# Tuning a minibinder against a Paenibacillus alkylhydroperoxidase

The target is a Paenibacillus enzyme of the alkylhydroperoxidase family, containing a CxxC motif.

Target sequence: MPIISFSTHGETPFQRLLGHQPSVMQHWNSLGDVLAGDSLLSARLKEEVRRTLAQRNGCMYCRAKGQPDPKPEEAAISMATGLAELFLQTGGNVDSAVFPVLREHFSDAQLSELCAWICFTIASQWFGAALRLEPEKDIPTP

Starting minibinder sequence: SDEYEEEMKKLFKAAIKNGLFVSRKQQKELMQLFRPYLIEKFGFEFPDDNDDGFVTDEDVDKLLKNPEFQKFVKEVKEEQ

Computed backbone of the complex, before any changes:
């Protein structure tokens, strides 16, 4: 049981926790859809970032949505997930020396999108963790 | 893949050449950024009893003492 009750608004358990304020839930979900989709950074790269963060943020609901690739095959994905881990390790106070390395692979616009996605994802996962949101129980019909 | 390894090697070499791997803070952060590459290339495991994945001072010390890593850094600096 999460720490607070589920609201009647939202299609997922996460949304129902947020849906005590329906407008907040709606805009949070809309922003998440925009950030998660294919844009300057691929949706695949951003999903690897989400999965990497979910291993560390204590949100069991979020972690249950999939595990990160243990052996990345693309430098861009490796750099992006590494930056995400640094956000968690430093509380967002990443050494400015790291960004010259990232700029060899990412434009300013891509770094802006990447950092926004990392921050949004951390916020979502901390919300689920703090309220002790559990994995969805999927009871398939035999 | 060979493409992944070559790109990661190029990026890490550039970081060393540009003086971004000098302070302990820089070393920890760059090791974290390059962790999958460094594990595969230098063939050693970081201690992680809690599976948290964060690079520790011990991890940095192990890498810096690794003979193949020392040779790699020396070669990078001599390419100039």

Every structure and binding effect described here comes from calculation, not experiment.

## 1. Met8 to His

Mutating the binder's Met8 to His is predicted to destabilize the complex severely. In the starting design, this first-helix methionine rests against the target's Ala75, Ser78 and Met79. The variant cannot be placed reliably, so its contacts are unknown, but a rigid, polar ring is plausibly a poor substitute for a flexible chain on this mostly nonpolar patch.

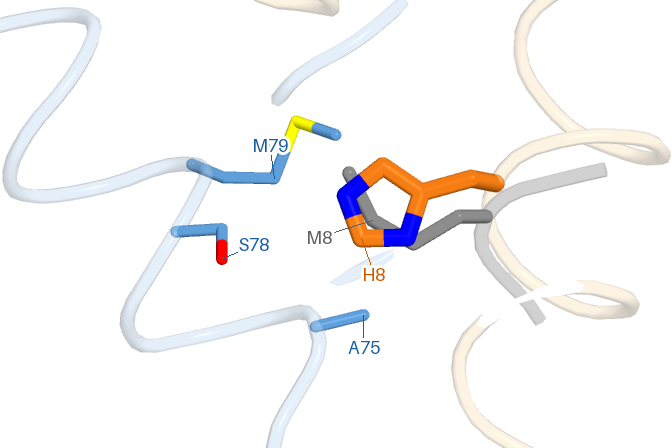
Met8 to His near the target's Ala75, Ser78 and Met79, with the old side chain in gray, the new one in orange and target residues in blue. Here and below, any dashes link polar atoms that lie close in one sampled model; a bond that most other predictions lack is treated as absent in the text.

## 2. Glu7 to Met

Changing the binder's Glu7 to Met brings a large predicted loss, again with no trustworthy binding geometry. Glu7 lies against the target's Ala75 and His105. Methionine has similar reach but no carboxylate, which suggests that a polar partner for the histidine matters here.

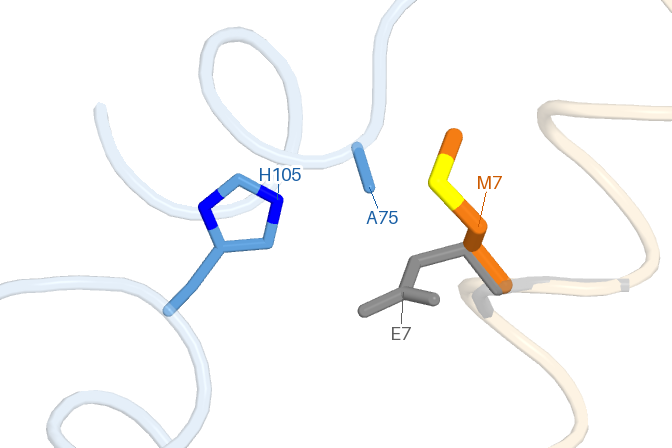
Glu7 to Met beside the target's Ala75 and His105, with the variant overlaid on the earlier design's pose.

## 3. Met8 to Arg, Glu29 to Phe, Phe54 to Tyr

Together, Met8 to Arg, Glu29 to Phe and Phe54 to Tyr are strongly disfavored by the calculation. The binder's Glu29 originally touches the target's Leu86 and hydrogen-bonds to the backbone of target Asp95, while binder Phe54 sits against the target's Arg56, Leu88 and Gln89. Burying a charge at position 8 could be costly, but the variant's placement is uncertain and no single mutation can be blamed.

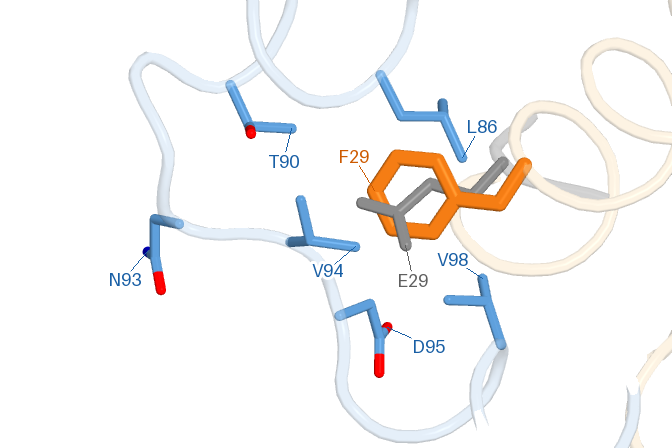
Glu29 to Phe among the target's Leu86, Thr90, Asn93, Val94, Asp95 and Val98.

## 4. Phe34 to Tyr

With the binder's Phe34 mutated to Tyr, the modelled interaction gets much weaker. The original ring, on the second helix, meets the target's Met79 and Val101. No dependable pose emerges for the variant, though the added hydroxyl may be crowded or left without a hydrogen-bond partner among these nonpolar neighbors.

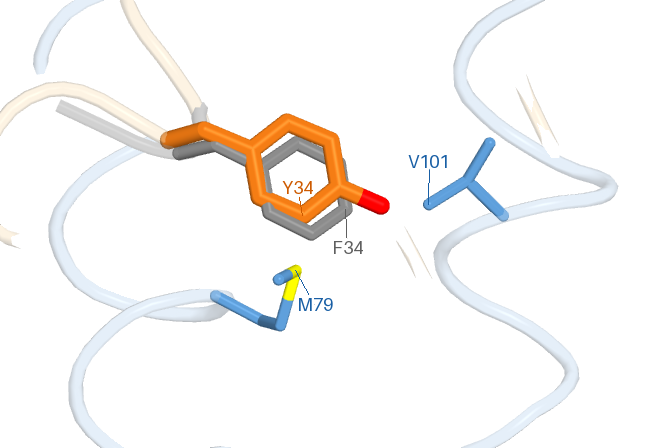
Phe34 to Tyr next to the target's Met79 and Val101.

## 5. Pro36 to Arg

Replacing the binder's Pro36 with Arg is predicted to stabilize the complex greatly. Proline only grazes the target's Ser78, whereas arginine reaches a target loop, lying against Lys71 and hydrogen-bonding to the backbone of Pro72. Removing a proline may also steady the second helix.

Elsewhere, binder Leu11 and Leu30 gain contact with the target's His105 and Val98, respectively, while binder Tyr4 and Met8 draw away from target Pro72 and Ser78. This variant becomes the current lead.

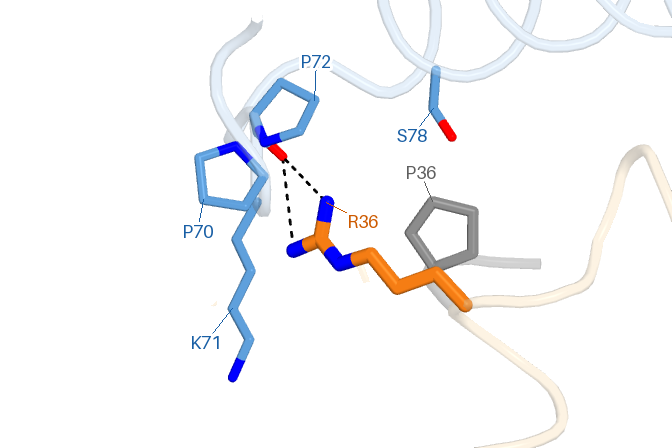
Pro36 to Arg with the target's Pro70, Lys71, Pro72 and Ser78.

## 6. Leu11 to Lys, Arg36 to Val, Phe54 to Tyr

Combining Leu11 to Lys, Arg36 to Val and Phe54 to Tyr gives a large predicted loss against the current lead. The binder's Lys11 keeps leucine's contact with target Met79 but loses Glu104 and His105. Its Val36 cannot make arginine's hydrogen bond to the target loop, and its Tyr54 retains the target's Arg56 and Gln89 while giving up Glu85 and Leu88. Since every mutated site loses contact, any of them could contribute.

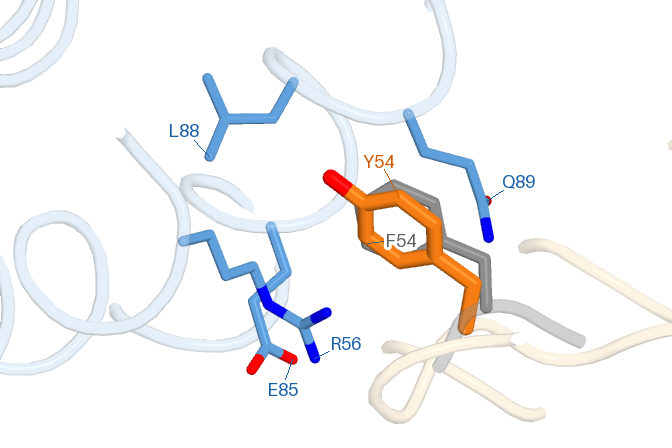
Phe54 to Tyr beside the target's Arg56, Glu85, Leu88 and Gln89.

## 7. Phe54 to Pro

On its own, Phe54 to Pro makes the modelled interaction far weaker. From a binder loop, the phenylalanine spans the target's Arg56, Glu85, Leu88 and Gln89, of which proline reaches only Gln89. The lost coverage is a likely cause, and proline may also distort the loop.

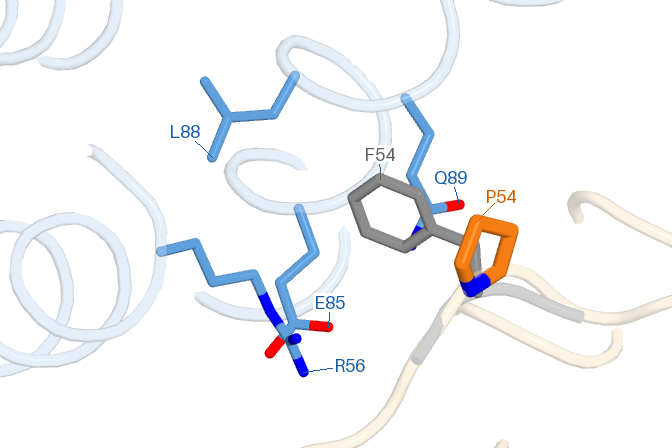
Phe54 to Pro with the target's Arg56, Glu85, Leu88 and Gln89.

## 8. Glu40 to Leu

The calculation disfavors mutating the binder's Glu40 to Leu. Glutamate only brushes the target's Lys71, and leucine makes no lasting contact. The cost may be indirect: binder Arg36 loses its hydrogen bond to target Pro72, and binder Glu7 and Leu11 slip off target His105. A polar residue seems better suited to this edge of the interface.

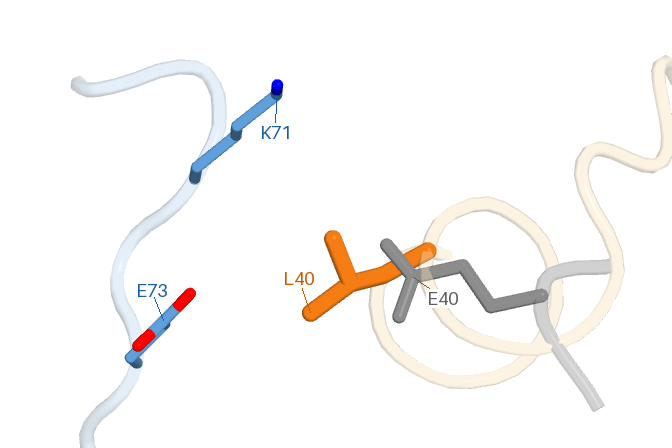
Glu40 to Leu near the target's Lys71 and Glu73.

## 9. Gln32 to Tyr

Swapping the binder's Gln32 for Tyr leaves predicted binding about the same, so the current lead stays. Glutamine touches the target's Leu86. Tyrosine keeps that contact, extends to Glu85 and Gln89, and hydrogen-bonds to Arg56 and Glu85. However, binder Phe54 loses its hold on the target's Arg56, Glu85 and Leu88. The rings appear to compete for the same surface, which could cancel any benefit.

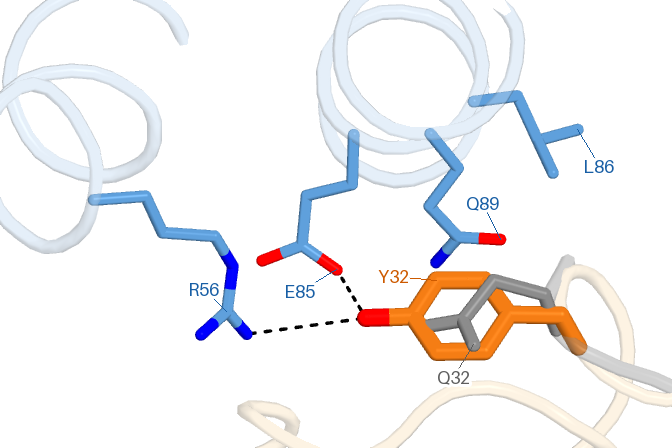
Gln32 to Tyr among the target's Arg56, Glu85, Leu86 and Gln89.

## 10. Glu29 to Leu

Glu29 to Leu produces no clear predicted gain or loss and is not kept. The binder's new leucine still meets the target's Leu86 and Asp95, but trades the hydrogen bond to the Asp95 backbone for contact with Val98. Nonpolar packing may make up for the missing bond, although contacts also shuffle along the binder's first helix.

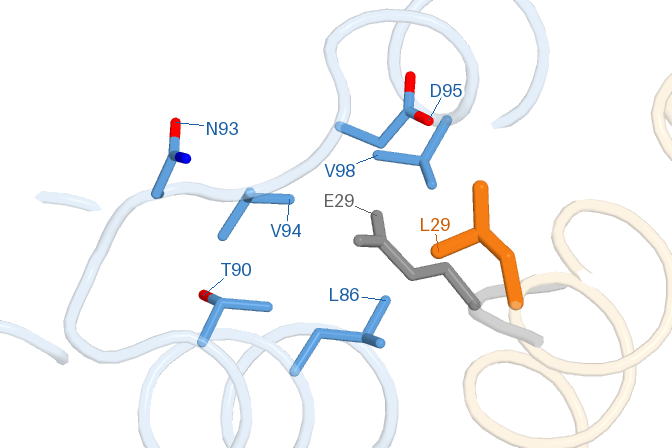
Glu29 to Leu with the target's Leu86, Thr90, Asn93, Val94, Asp95 and Val98.

## 11. Tyr4 to Phe, Lys28 to Leu, Glu29 to Phe

A variant carrying Tyr4 to Phe, Lys28 to Leu and Glu29 to Phe is predicted to destabilize the complex substantially. The binder's Phe4 still lies along the target's Glu73, Glu74, Ala75 and Ser78, but lacks the hydroxyl that bonded to Ser78. Binder Phe29 adds contact with the target's Thr90 and Val98 while losing the bond to the Asp95 backbone. Neither residue at binder position 28 engages the target consistently.

Leucine at position 29 gave up that backbone bond without net cost, so the bulkier ring or the missing hydroxyl are likelier suspects, though neither is isolated.

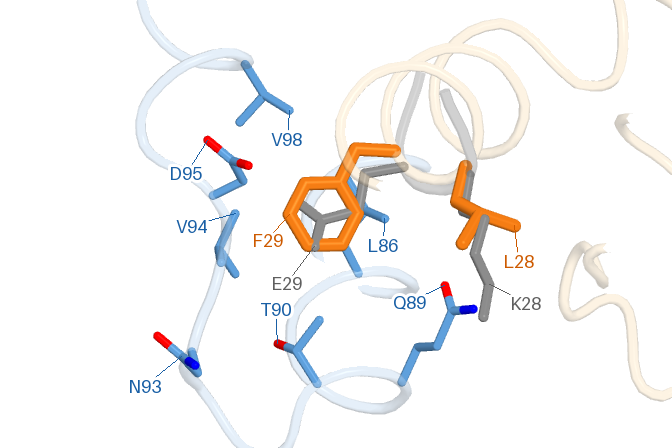
Glu29 to Phe and Lys28 to Leu near the target's Leu86, Gln89, Thr90, Asn93, Val94, Asp95 and Val98.

## 12. Leu11 to Trp, Phe34 to Leu, Gly53 to Tyr

Introducing Leu11 to Trp, Phe34 to Leu and Gly53 to Tyr weakens the modelled interaction sharply. The binder's Trp11 leaves target Glu104, spreads onto Val101, Leu102 and Phe106, and hydrogen-bonds to His105. Binder Tyr53 gains a backbone hydrogen bond to target Arg56.

Against that, binder Leu34 loses target Val101, and binder Arg35 ends up near the like-charged target Arg56. The new contacts may come at the expense of the overall fit, but the mutations' effects cannot be separated.

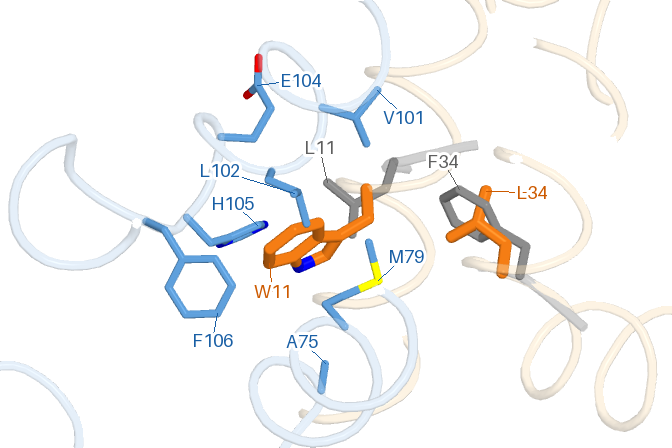
Leu11 to Trp and Phe34 to Leu with the target's Ala75, Met79, Val101, Leu102, Glu104, His105 and Phe106.

## 13. Ser1 to Arg

A large predicted loss follows the mutation of the binder's Ser1 to Arg. Serine hydrogen-bonds to the target's Glu73, which arginine hardly reaches despite its opposite charge. Farther off, binder Arg35 pairs with target Glu85 but also approaches the positive target Arg56. The lost bond and this repulsion may contribute, though they do not clearly explain so large an effect.

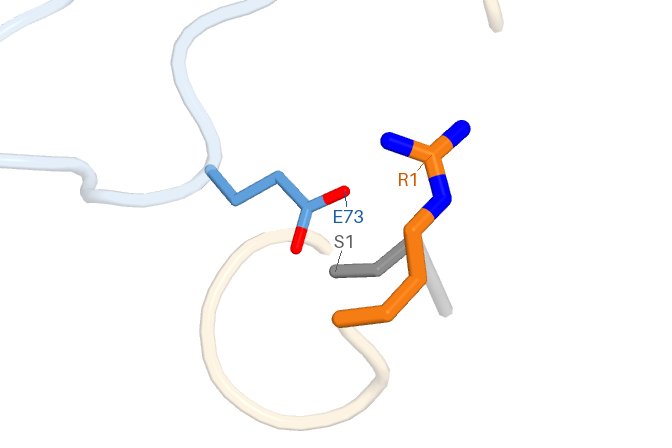
Ser1 to Arg beside the target's Glu73.

## 14. Leu11 to Ile, Leu20 to Met, Gln26 to Lys

The set of Leu11 to Ile, Leu20 to Met and Gln26 to Lys is disfavored by the calculation. The binder's Ile11 exchanges target His105 for Val101, and its Met20 drops leucine's contacts with the target's Ala97 and Pro100. Binder Lys26 stays against target Ala97 and adds a salt bridge to Asp95. That pairing looks useful, but the lost packing may outweigh it.

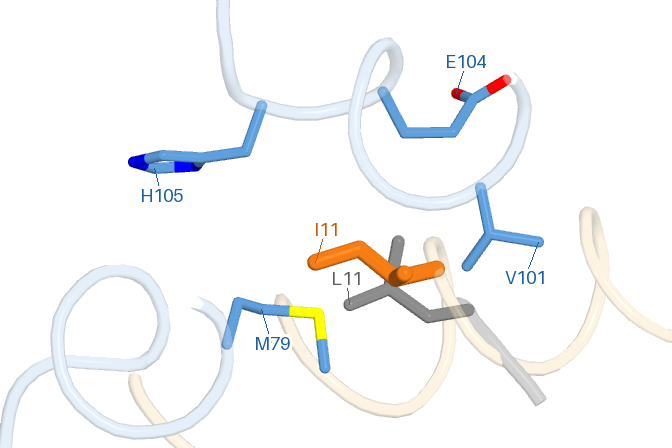
Leu11 to Ile among the target's Met79, Val101, Glu104 and His105.

## 15. Tyr4 to Phe, Met8 to Leu, Leu20 to Met

Making Tyr4 to Phe, Met8 to Leu and Leu20 to Met at once is predicted to destabilize the complex heavily. The binder's Phe4 again lacks the hydrogen bond to target Ser78, and its Leu8 only skims the target's Ala75 and Met79. This time, binder Met20 preserves contact with target Ala97 and Pro100. Suspicion therefore falls on the first helix, where position 8 may need methionine's reach as well as its nonpolar character.

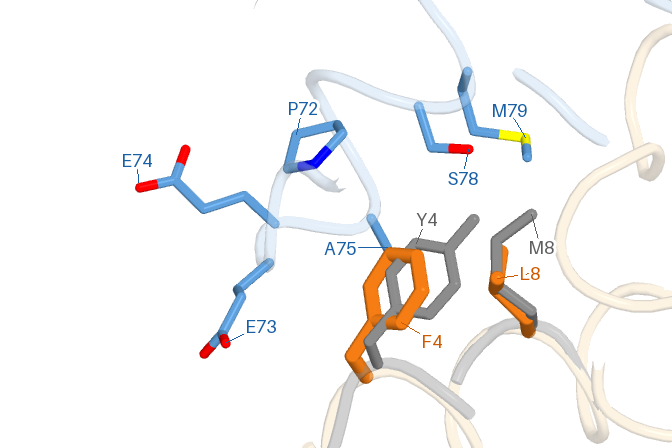
Tyr4 to Phe and Met8 to Leu along the target's Pro72, Glu73, Glu74, Ala75, Ser78 and Met79.

## 16. Val55 to Ile

Mutating the binder's Val55 to Ile leaves the modelled interaction essentially unchanged, and the current lead stands. Both versions of this loop residue make only glancing contact with the target's Gln89, so the extra carbon probably has little to pack against.

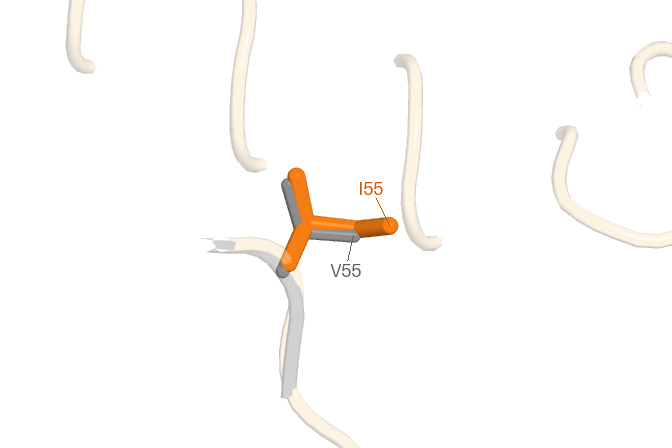
Val55 to Ile, with no target residue close enough to be drawn.

## 17. Leu20 to Phe, Asp52 to Pro, Val55 to Ile

The calculation is roughly indifferent to Leu20 to Phe, Asp52 to Pro and Val55 to Ile together, and they are not carried forward. The binder's Phe20 takes over leucine's contacts with target Ala97 and Pro100, and its Ile55 remains peripheral. Binder Pro52 keeps the hydrogen bond to target Arg56, which is made through the binder's backbone and so need not depend on aspartate.

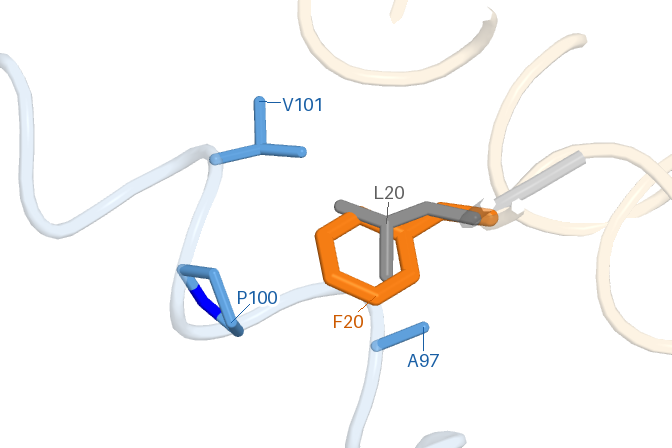
Leu20 to Phe next to the target's Ala97, Pro100 and Val101.

## 18. Glu7 to Arg, Leu20 to Phe, Glu40 to Val

Glu7 to Arg, Leu20 to Phe and Glu40 to Val add up to a predicted loss. The binder's Arg7 still touches the target's Ala75 and His105, but lacks the hydrogen bond that glutamate makes to His105 in the current lead. Binder Phe20 and Val40 find no persistent partners, and binder Arg36 loses target Lys71. The result echoes the earlier single mutations at positions 7 and 40, without showing which matters more here.

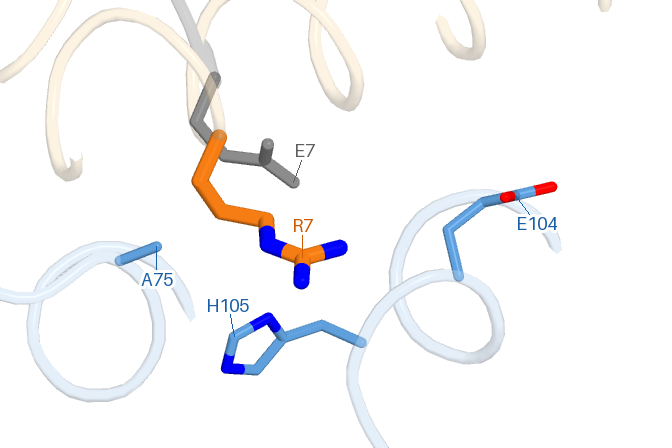
Glu7 to Arg with the target's Ala75, Glu104 and His105.

## 19. Ala14 to Leu, Gln26 to Lys, Glu40 to Gln

With Ala14 to Leu, Gln26 to Lys and Glu40 to Gln, the modelled interaction gets stronger. The binder's Leu14 reaches the target's Val101 and Glu104, where alanine made no regular contact. Binder Lys26 trades contact with target Ala97 for a salt bridge to Asp95, and binder Gln40 stays polar, lightly touching the target's Lys71, Pro72 and Glu73.

Added packing and charge pairing are plausible reasons, but no mutation earns the credit alone, and Lys26 also appeared in a disfavored variant. This combination becomes the current lead.

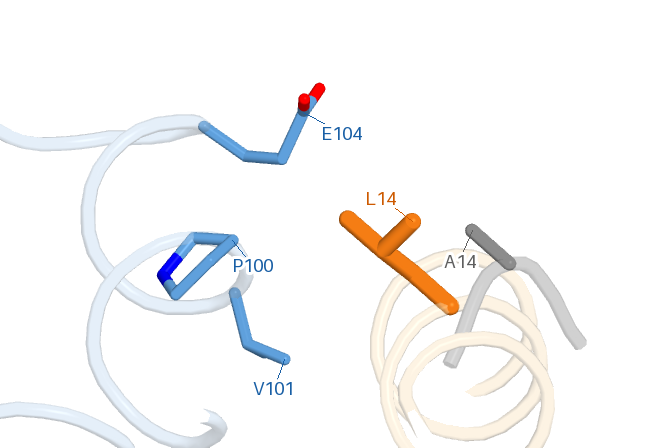
Ala14 to Leu beside the target's Pro100, Val101 and Glu104.

## The final design and what the target wants

The best design overall carries Pro36 to Arg, Ala14 to Leu, Gln26 to Lys and Glu40 to Gln. It shows a large predicted gain over the start, with a confidently modelled interface.

Final sequence: SDEYEEEMKKLFKLAIKNGLFVSRKKQKELMQLFRRYLIQKFGFEFPDDNDDGFVTDEDVDKLLKNPEFQKFVKEVKEEQ

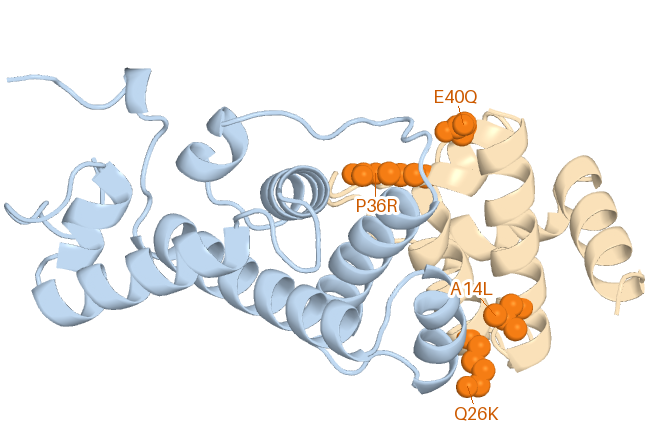
The final complex, with the target in pale blue, the binder in pale orange and side chains that differ from the start as orange spheres.

The predictions favor a closely fitted nonpolar center over the target's Ala75, Met79, Val98 and Val101, supplied by the binder's Met8, Leu11, Leu14, Leu33 and Phe34. Added polarity at binder positions 8 and 34 is strongly disfavored, and every combination that alters Leu11 fares worse. To one side, binder Phe54 provides a broad ring against the target's Leu88 and Gln89.

Around that center, the calculation prefers specific polar partners: binder Ser1 for target Glu73, binder Glu7 for target His105 and, less certainly, binder Tyr4 for target Ser78. The clearest single predicted gain comes from the long, positive side chain of binder Arg36. Its partners shift, and in the final model it touches the target's Pro72, hydrogen-bonds to Thr52 and Thr81, and forms a salt bridge with Glu85. Binder Lys10, Lys26 and Arg35 also pair with the target's Glu104, Asp95 and Glu85, respectively.

Binder positions 29, 32 and 55 tolerate some change without predicted benefit. The calculations argue against nonpolar residues at binder positions 7 and 40, proline at 36 or 54, and larger side chains that win contacts only by displacing their neighbors.